The target is a DUF1203 domain-containing protein from fungi of the family Arthrodermataceae. Its sequence, which may be one domain of the protein, is: MQIIPLPAPVEVNQPSTIRSTITPTFGCAPCRRCLKNAALDEDVLLISYNPFLPENRDTPYSGAGPIFLHANECPWFVDSDDSDLGIPPQFHNRSLTARAYDAGNMMVWSKVVEGAKLMETLEREVFDDLELEVEYVHVHYTGPGCFAFKVIEEDYLMLK

The binder is a helical minibinder of 94 residues, which starts as: SVLGRARALDSADEVKDEFKRFAERVVRQARKKGIPPDDVDELERLANARTAQMMGVDSDDPAAAKALFPELFDEVVDLAGELNRRFEARRAAQ

Predicted structure:
């Protein structure tokens, strides 16, 4: 499995874009570029993002929602095989909602799961279930419902 | 990764099951891509033979299962990659 962060480049110059500085009372602002929470006194953008675009297919599941990004450049997340539990540690104690889609962009499976269990659950219940025929999974924060990242199956034919 | 997950498992039976699932998914990917049936059959025969070899590891010996896993994984991935390159080369020549 592979974690796919927010694609680059991302249009941030939207009429609805909000710039904020993280304060002690702000709460969590997880950046979708680096997949880390923004720290105290860092600037963030809140933007509208549709994870089904640019593959804009006529599916009832398509829709935009709010995501945070660091206002200043931060490193793009790089998925490595050394990640504990296969997911960045910041997710381990969070409730996540996974939604699996087929080639027609229709939801064929969904589950609320603890972040520490996410990748194991996707492996066993989604990608090991050959009858589901899942093409990709969208992961959201449970509660706020914001898009976090995409998961796809590893291509074993291309490992060489 | 499959290799990373296999190293993290606690029991030999979990390591064996991990290999079996990996082997089934590799064959599924080859079939879905449209790799010729005779080549998919060759891959499936290797995958089944290596699954059987993994299943033969003593259930009380997780270290033996973990040591064997990357070797058998590499054999299956190497054949899968070769069959894929052959398939792509034929399409490019047409």
């Amino acid at each position: 499995m592979q974690i796919i962060p927010l694609p680059a480049p991302v249009e941030v110059n939207q009429p609805s874009t909000i710039r904020s500085t993280i304060t002690p009372t702000f709460g969590c602002a997880p950046c979708r570029r680096c997949l880390k929470n923004a720290a105290l006194d860092e600037d963030v953008l809140l933007i509208s993002y549709n994870p089904f675009l640019p593959e804009n297919r006529d599916t009832p599941y398509s829709g935009a929602g709010p995501i945070f990004l660091h206002a200043n450049e931060c490193p793009w997340f790089v998925d490595s095989d050394d990640s504990d539990l296969g997911i960045p540690p910041q997710f381990h104690n969070r409730s996540l909602t996974a939604r699996a889609y087929d080639a027609g962009n229709m939801m064929v499976w969904s589950k609320v799961v603890e972040g520490a269990k996410l990748m194991e659950t996707l492996e066993r219940e989604v990608f090991d279930d050959l009858e589901l025929e899942v093409e990709y999974v969208h992961v959201h924060y449970t509660g706020p419902g914001c898009f976090a990242f995409k998961v796809i199956e590893e291509d074993y034919l291309m490992l060489k | 990764s499959v290799l990373g997950r296999a190293r993290a498992l606690d029991s030999a039976d979990e390591v064996k099951d991990e290999f079996k699932r990996f082997a089934e998914r590799v064959v599924r990917q080859a079939r879905k891509k449209g790799i010729p049936p005779d080549d998919v059959d060759e891959l499936e025969r290797l995958a089944n033979a290596r699954t059987a070899q993994m299943m033969g590891v003593d259930s009380d010996d997780p270290a033996a299962a973990k040591a064997l896993f990357p070797e058998l994984f590499d054999e299956v991935v190497d054949l899968a990659g070769e069959l894929n390159r052959r398939f792509e080369a034929r399409r490019a020549a047409q």

The site on the target is largely acidic. It includes a helix carrying E123 and D128, the following loop with L130, a strand bearing E135, and the C-terminal tail from E153 to K160, where Y156, L157 and L159 offer nonpolar surface. The binder faces it mainly with helix 2, flanked by helices 1 and 4.

All structures and effects on binding here are computed, and none is measured. Each mutant is built on, and compared with, the current lead, meaning the best design so far.

## Mutant 1: Q29N

Q29N is predicted to be harmful. In binder helix 2, Q29 hydrogen-bonds to the target's E153 and to the backbone of E154 and Y156. Asparagine still rests against Y156 and L157 but loses those bonds, probably because its amide, one carbon shorter, cannot reach. The starting design remains the current lead.

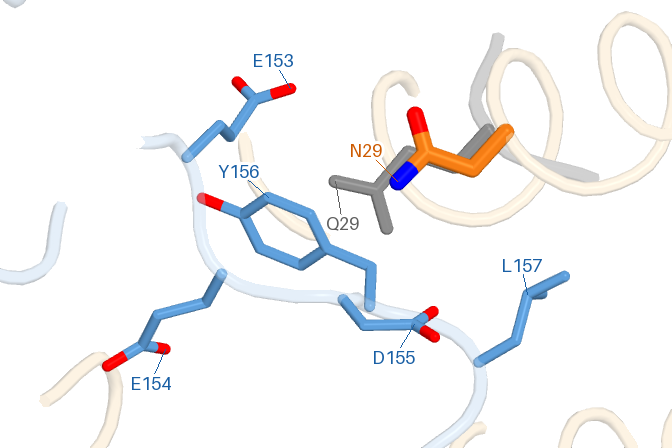
Q29N beside target residues E153 to L157, with the old side chain in gray, the new one in orange and the target's residues in blue. The close-ups each come from a single predicted structure, whose polar contacts are dashed; the description keeps to bonds found in a majority of the models.

## Mutant 2: K32Y

The K32Y mutant scores below the current lead. Lysine, late in helix 2, forms a salt bridge with the target's E135, whereas tyrosine lies against target residues I4, P7 and K150. Binder residues R5 and R25 also lose their bridges to E123. The new packing apparently fails to repay the lost charge pairing, and K32 stays.

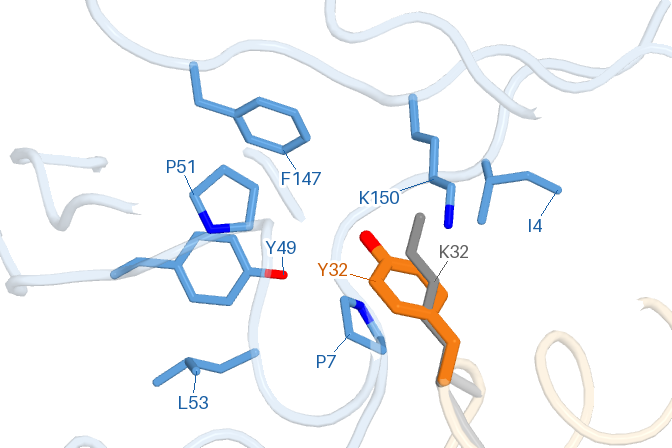
K32Y with target residues including I4, P7 and K150, the old binder laid onto the new pose.

## Mutant 3: R5Y

R5Y is expected to help. The helix 1 arginine gives up a salt bridge with the target's E123, while tyrosine packs against L85, M119 and E120 and hydrogen-bonds to E120. Nearby binder residues L3 and R7 pick up the target's D81. A broad ring with a polar tip seems to suit this mixed surface, even though the bridges from binder R25 to E153 and from K32 to E135 also lapse. This mutant becomes the current lead.

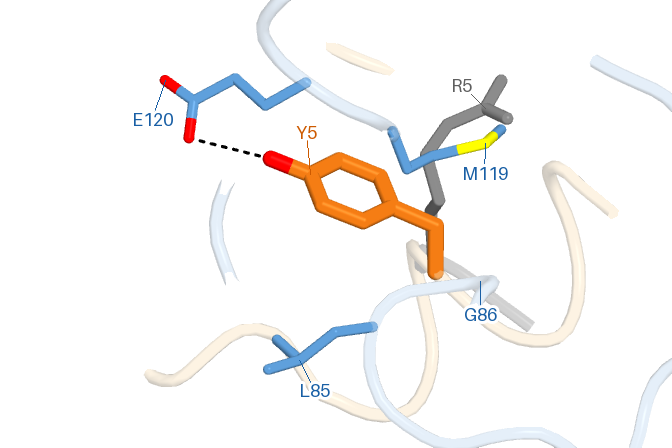
R5Y with target residues L85, M119 and E120, the old binder laid onto the new pose.

## Mutant 4: V26W

V26W is predicted to be very harmful. Valine in helix 2 sits against the target's Y156, and with tryptophan there the complex cannot be modelled with confidence. No new contacts can be trusted, but a plausible explanation is that the large indole crowds the space the target's tail occupies. Valine is kept.

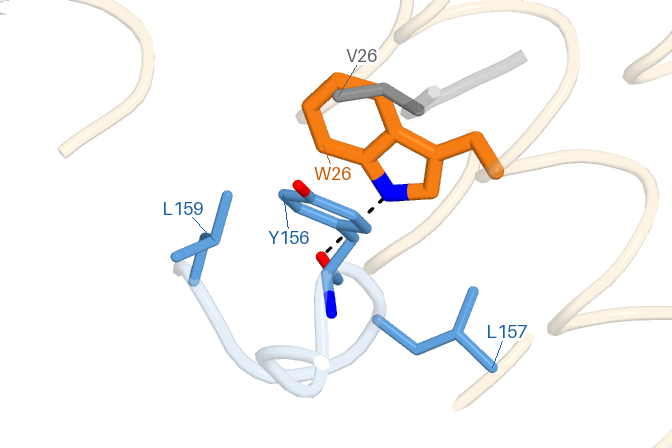
V26W near target residues Y156, L157 and L159.

## Mutant 5: E24K

With E24K, the design scores above the current lead. The helix 2 glutamate has no consistent contact with the target, but lysine leans on the target's L130. Its long hydrocarbon stem can cover a leucine, and reversing the charge probably suits the acidic surroundings. Helix 1 also changes partners, with V2 and Y5 meeting the target's E123 as contacts to D81 and L85 fade. The current lead is now R5Y/E24K.

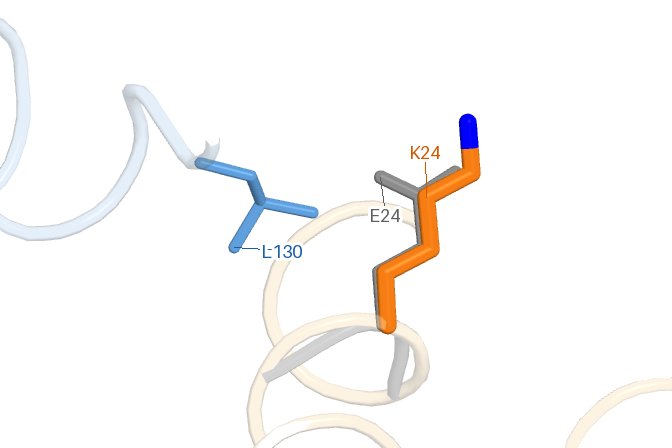
E24K beside target residue L130, the old binder laid onto the new pose.

## Mutant 6: K24R

K24R is expected to hurt. Arginine exchanges lysine's packing on the target's L130 for a salt bridge with D128, and binder R25 loses touch with L130 as well. Since both side chains are positive, charge alone cannot explain the preference here. Covering the leucine may be worth more than the new ion pair, and K24 is retained.

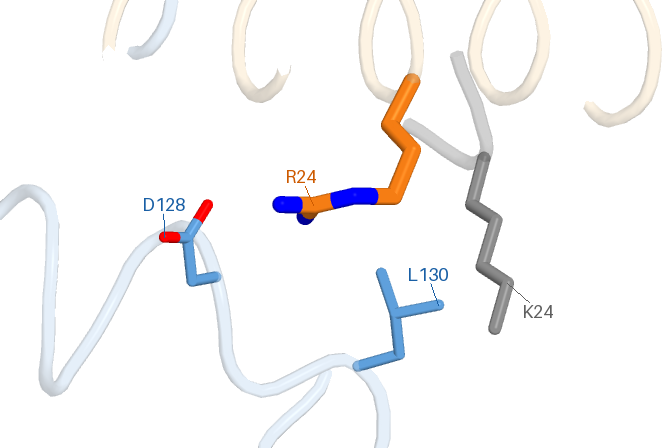
K24R with target residues D128 and L130.

## Mutant 7: V2M

V2M scores far below the current lead. At the start of helix 1, valine nestles against the target's E123 and Y156, while methionine keeps neither contact and makes only a backbone hydrogen bond to E154. Binder S1 finds new partners in M1, D79 and D81, but K24 leaves L130. The longer side chain seems to fit poorly and disturb the interface well beyond its own position, so the edit is dropped.

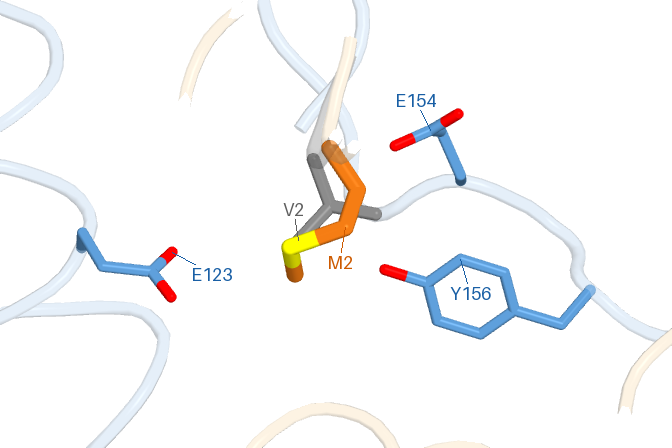
V2M with target residues E123, E154 and Y156, the old binder laid onto the new pose.

## Mutant 8: K24I

K24I is expected to hurt badly. Where lysine lies against the target's L130, isoleucine yields no reliable model of the complex, leaving no contacts to explain the drop. A nonpolar side chain might seem a natural partner for leucine, but this one lacks lysine's reach, flexibility and charge, any of which could matter. The current lead is unchanged.

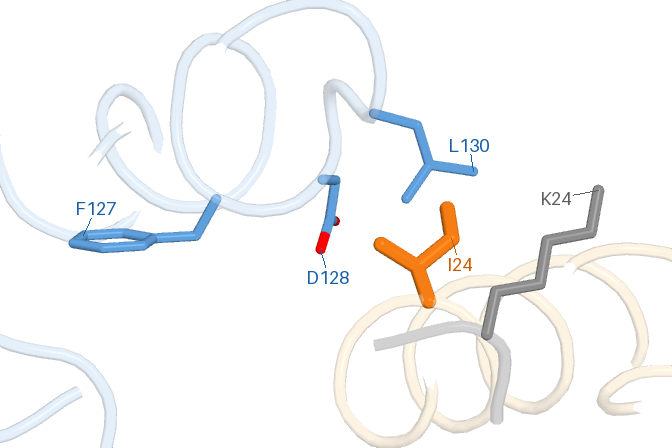
K24I near target residues F127, D128 and L130.

## Mutant 9: E18R

E18R is predicted to be helpful. The helix 2 glutamate sits close to the target's E123 and D128, both negative like itself. Arginine replaces that repulsion with a salt bridge to D128, which apparently outweighs its own proximity to the target's positive R124. Elsewhere, binder Y5 gains a hydrogen bond to R124, and R28 gains one to the backbone of D129. R5Y/E18R/E24K takes over as the current lead.

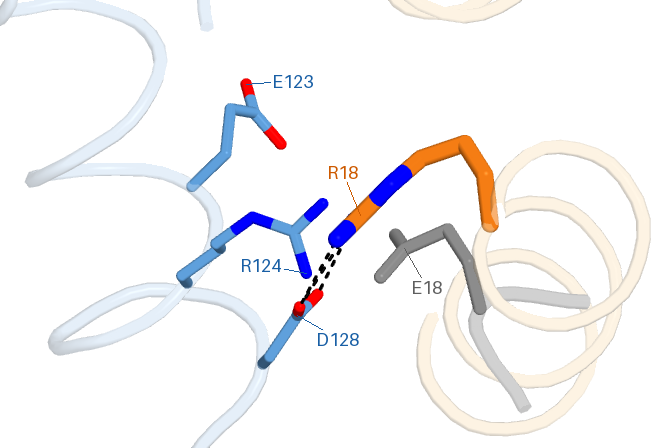
E18R with target residues E123, R124 and D128.

## Mutant 10: V2I

The V2I mutant scores well below the current lead, by a wide margin. Valine here packs against the target's Y156 and makes a backbone hydrogen bond to E154, but isoleucine leaves the binder's placement uncertain. The edit adds just one carbon. Taken with V2M, it suggests little room for anything larger than valine, although no trustworthy structure shows a clash. V2 stays.

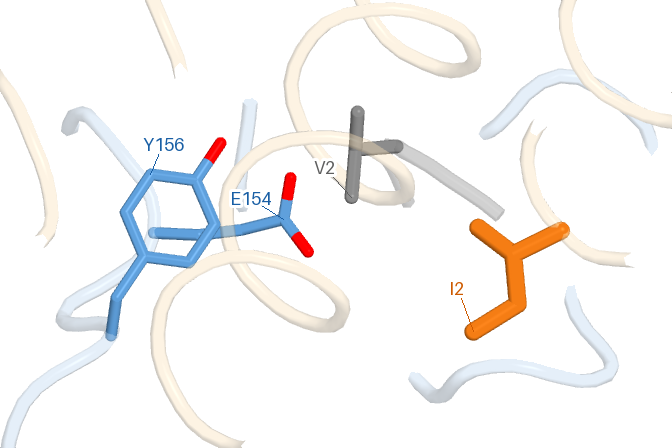
V2I with target residues E154 and Y156, the mutant laid onto the earlier design's pose.

## Mutant 11: R28M

R28M is predicted to be strongly harmful. In helix 2, arginine both packs against the target's L130 and hydrogen-bonds to the backbone of D129 and L130. Methionine preserves only the packing, and binder Y5 also loses its contacts with E123 and R124. The comparison suggests that arginine's charged, hydrogen-bonding head is what secures this loop, and R28 is kept.

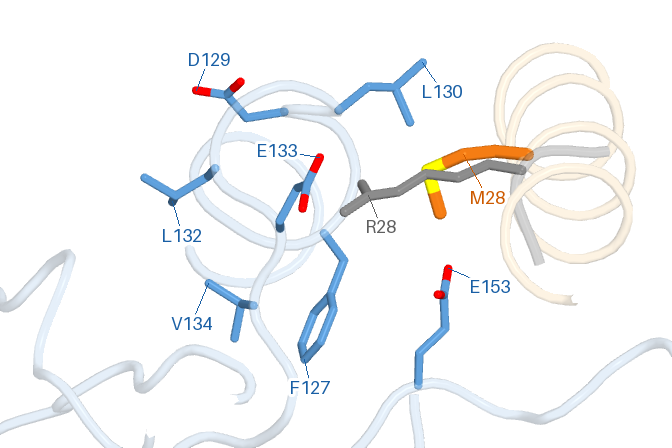
R28M with target residues including D129, L130 and L132.

## Mutant 12: I35F

I35F is predicted to be harmless, with no clear gain either. In the loop after helix 2, isoleucine and phenylalanine both touch the target's L157, and the mutant adds a contact from binder A80 to the same leucine. This spot appears to accept either nonpolar shape. The edit is not carried forward.

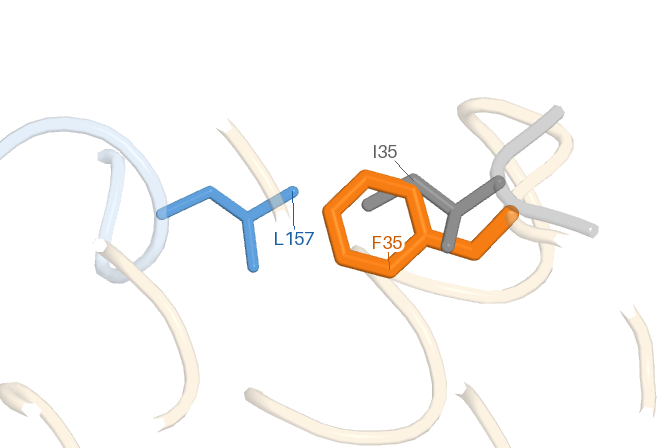
I35F beside target residue L157.

## Mutant 13: R25G

R25G is expected to hurt severely. From the middle of helix 2, arginine forms salt bridges with the target's E123, D128 and E153, packs against F127 and hydrogen-bonds to Y156, linking the target's helix to its tail. Glycine only grazes Y156, and a new bridge from binder R21 to D128 does not compensate. Losing this network is the likely cause, though glycine may also weaken the binder's helix. R25 remains.

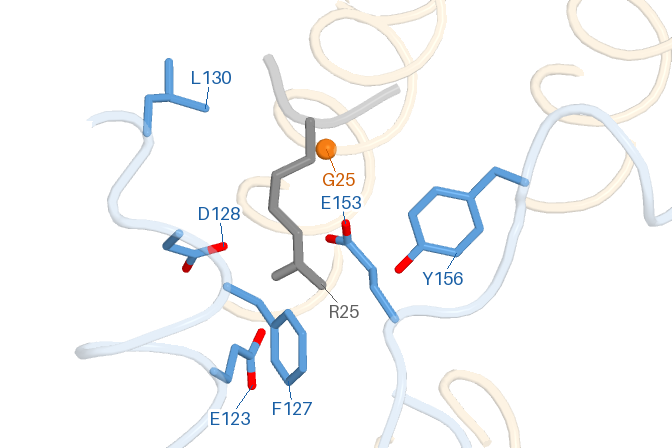
R25G with target residues including E123, F127, D128, E153 and Y156.

## Mutant 14: K32R

K32R scores about level with the current lead. Lysine pairs with the target's E135, and arginine pairs with the nearby E133 instead. Read alongside K32Y, this suggests that the position favors a positive charge but is indifferent to which glutamate receives it. With nothing gained, lysine stays.

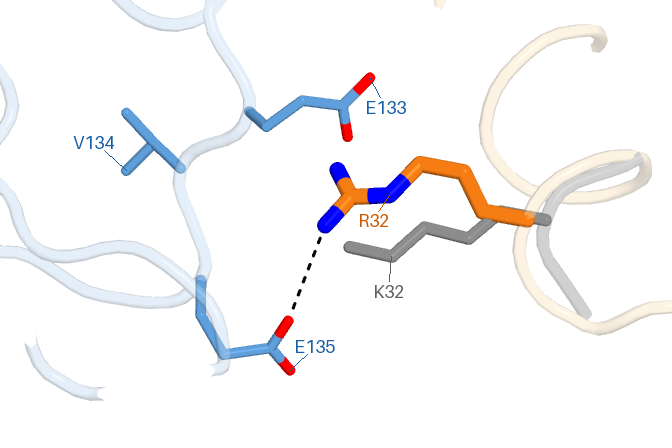
K32R with target residues E133, V134 and E135.

## Mutant 15: R18N

R18N scores far below the current lead. Asparagine escapes arginine's closeness to the target's R124, but loses the salt bridge to D128 and only brushes E123. Binder R21 forms bridges to E123 and D128, yet hydrogen bonds from Y5, R25 and R28 disappear. The benefit of E18R therefore seems to come from arginine's own reach and charge, beyond simply removing an acid. The edit is set aside.

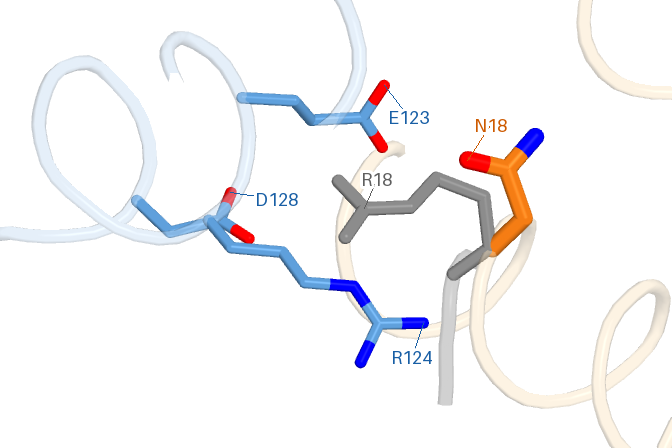
R18N with target residues E123, R124 and D128.

## What the target wants

The best design is R5Y/E18R/E24K, which scores far above the start and has a confidently predicted interface: SVLGYARALDSADEVKDRFKRFAKRVVRQARKKGIPPDDVDELERLANARTAQMMGVDSDDPAAAKALFPELFDEVVDLAGELNRRFEARRAAQ

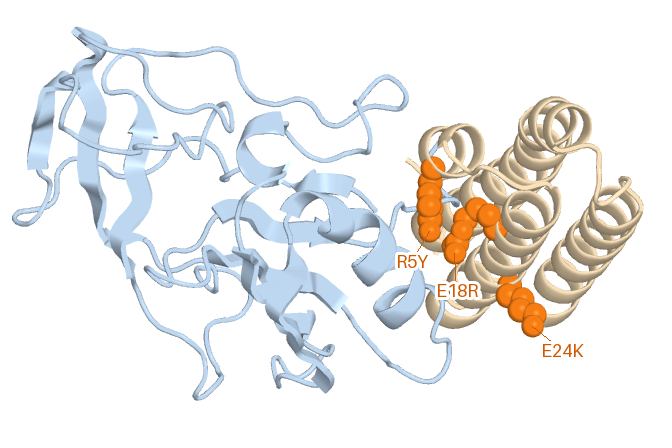
The whole final complex, with the target in pale blue, the binder in pale orange and the side chains that differ from the start as orange spheres.

The predictions favor long, positive side chains along binder helix 2. R25 is central, joining the target's E123, D128 and E153, while R18 pairs with D128 and R28 holds the backbone at D129 and L130. Position 24 does best with lysine, lying against the target's L130, whereas position 32 accepts lysine or arginine. In helix 1, tyrosine at position 5 is preferred to arginine against the target's M119, E120 and E123.

Along the target's tail, the predictions favor a close fit: compact valines at binder positions 2 and 26 against Y156, and glutamine at 29 to reach E153 and the tail's backbone. Isoleucine or phenylalanine serves at position 35 beside L157. Binder helix 4 also contacts L157, L159 and K160, although no edit tests it.

The choices to avoid, by the same predictions, are glutamate at binder positions 18 and 24, larger side chains at 2 and 26, a shorter amide at 29, and loss of the positive side chains at 18, 24, 25, 28 or 32. Even on this acidic site, a salt bridge is not automatically the better contact, as positions 5 and 24 both illustrate.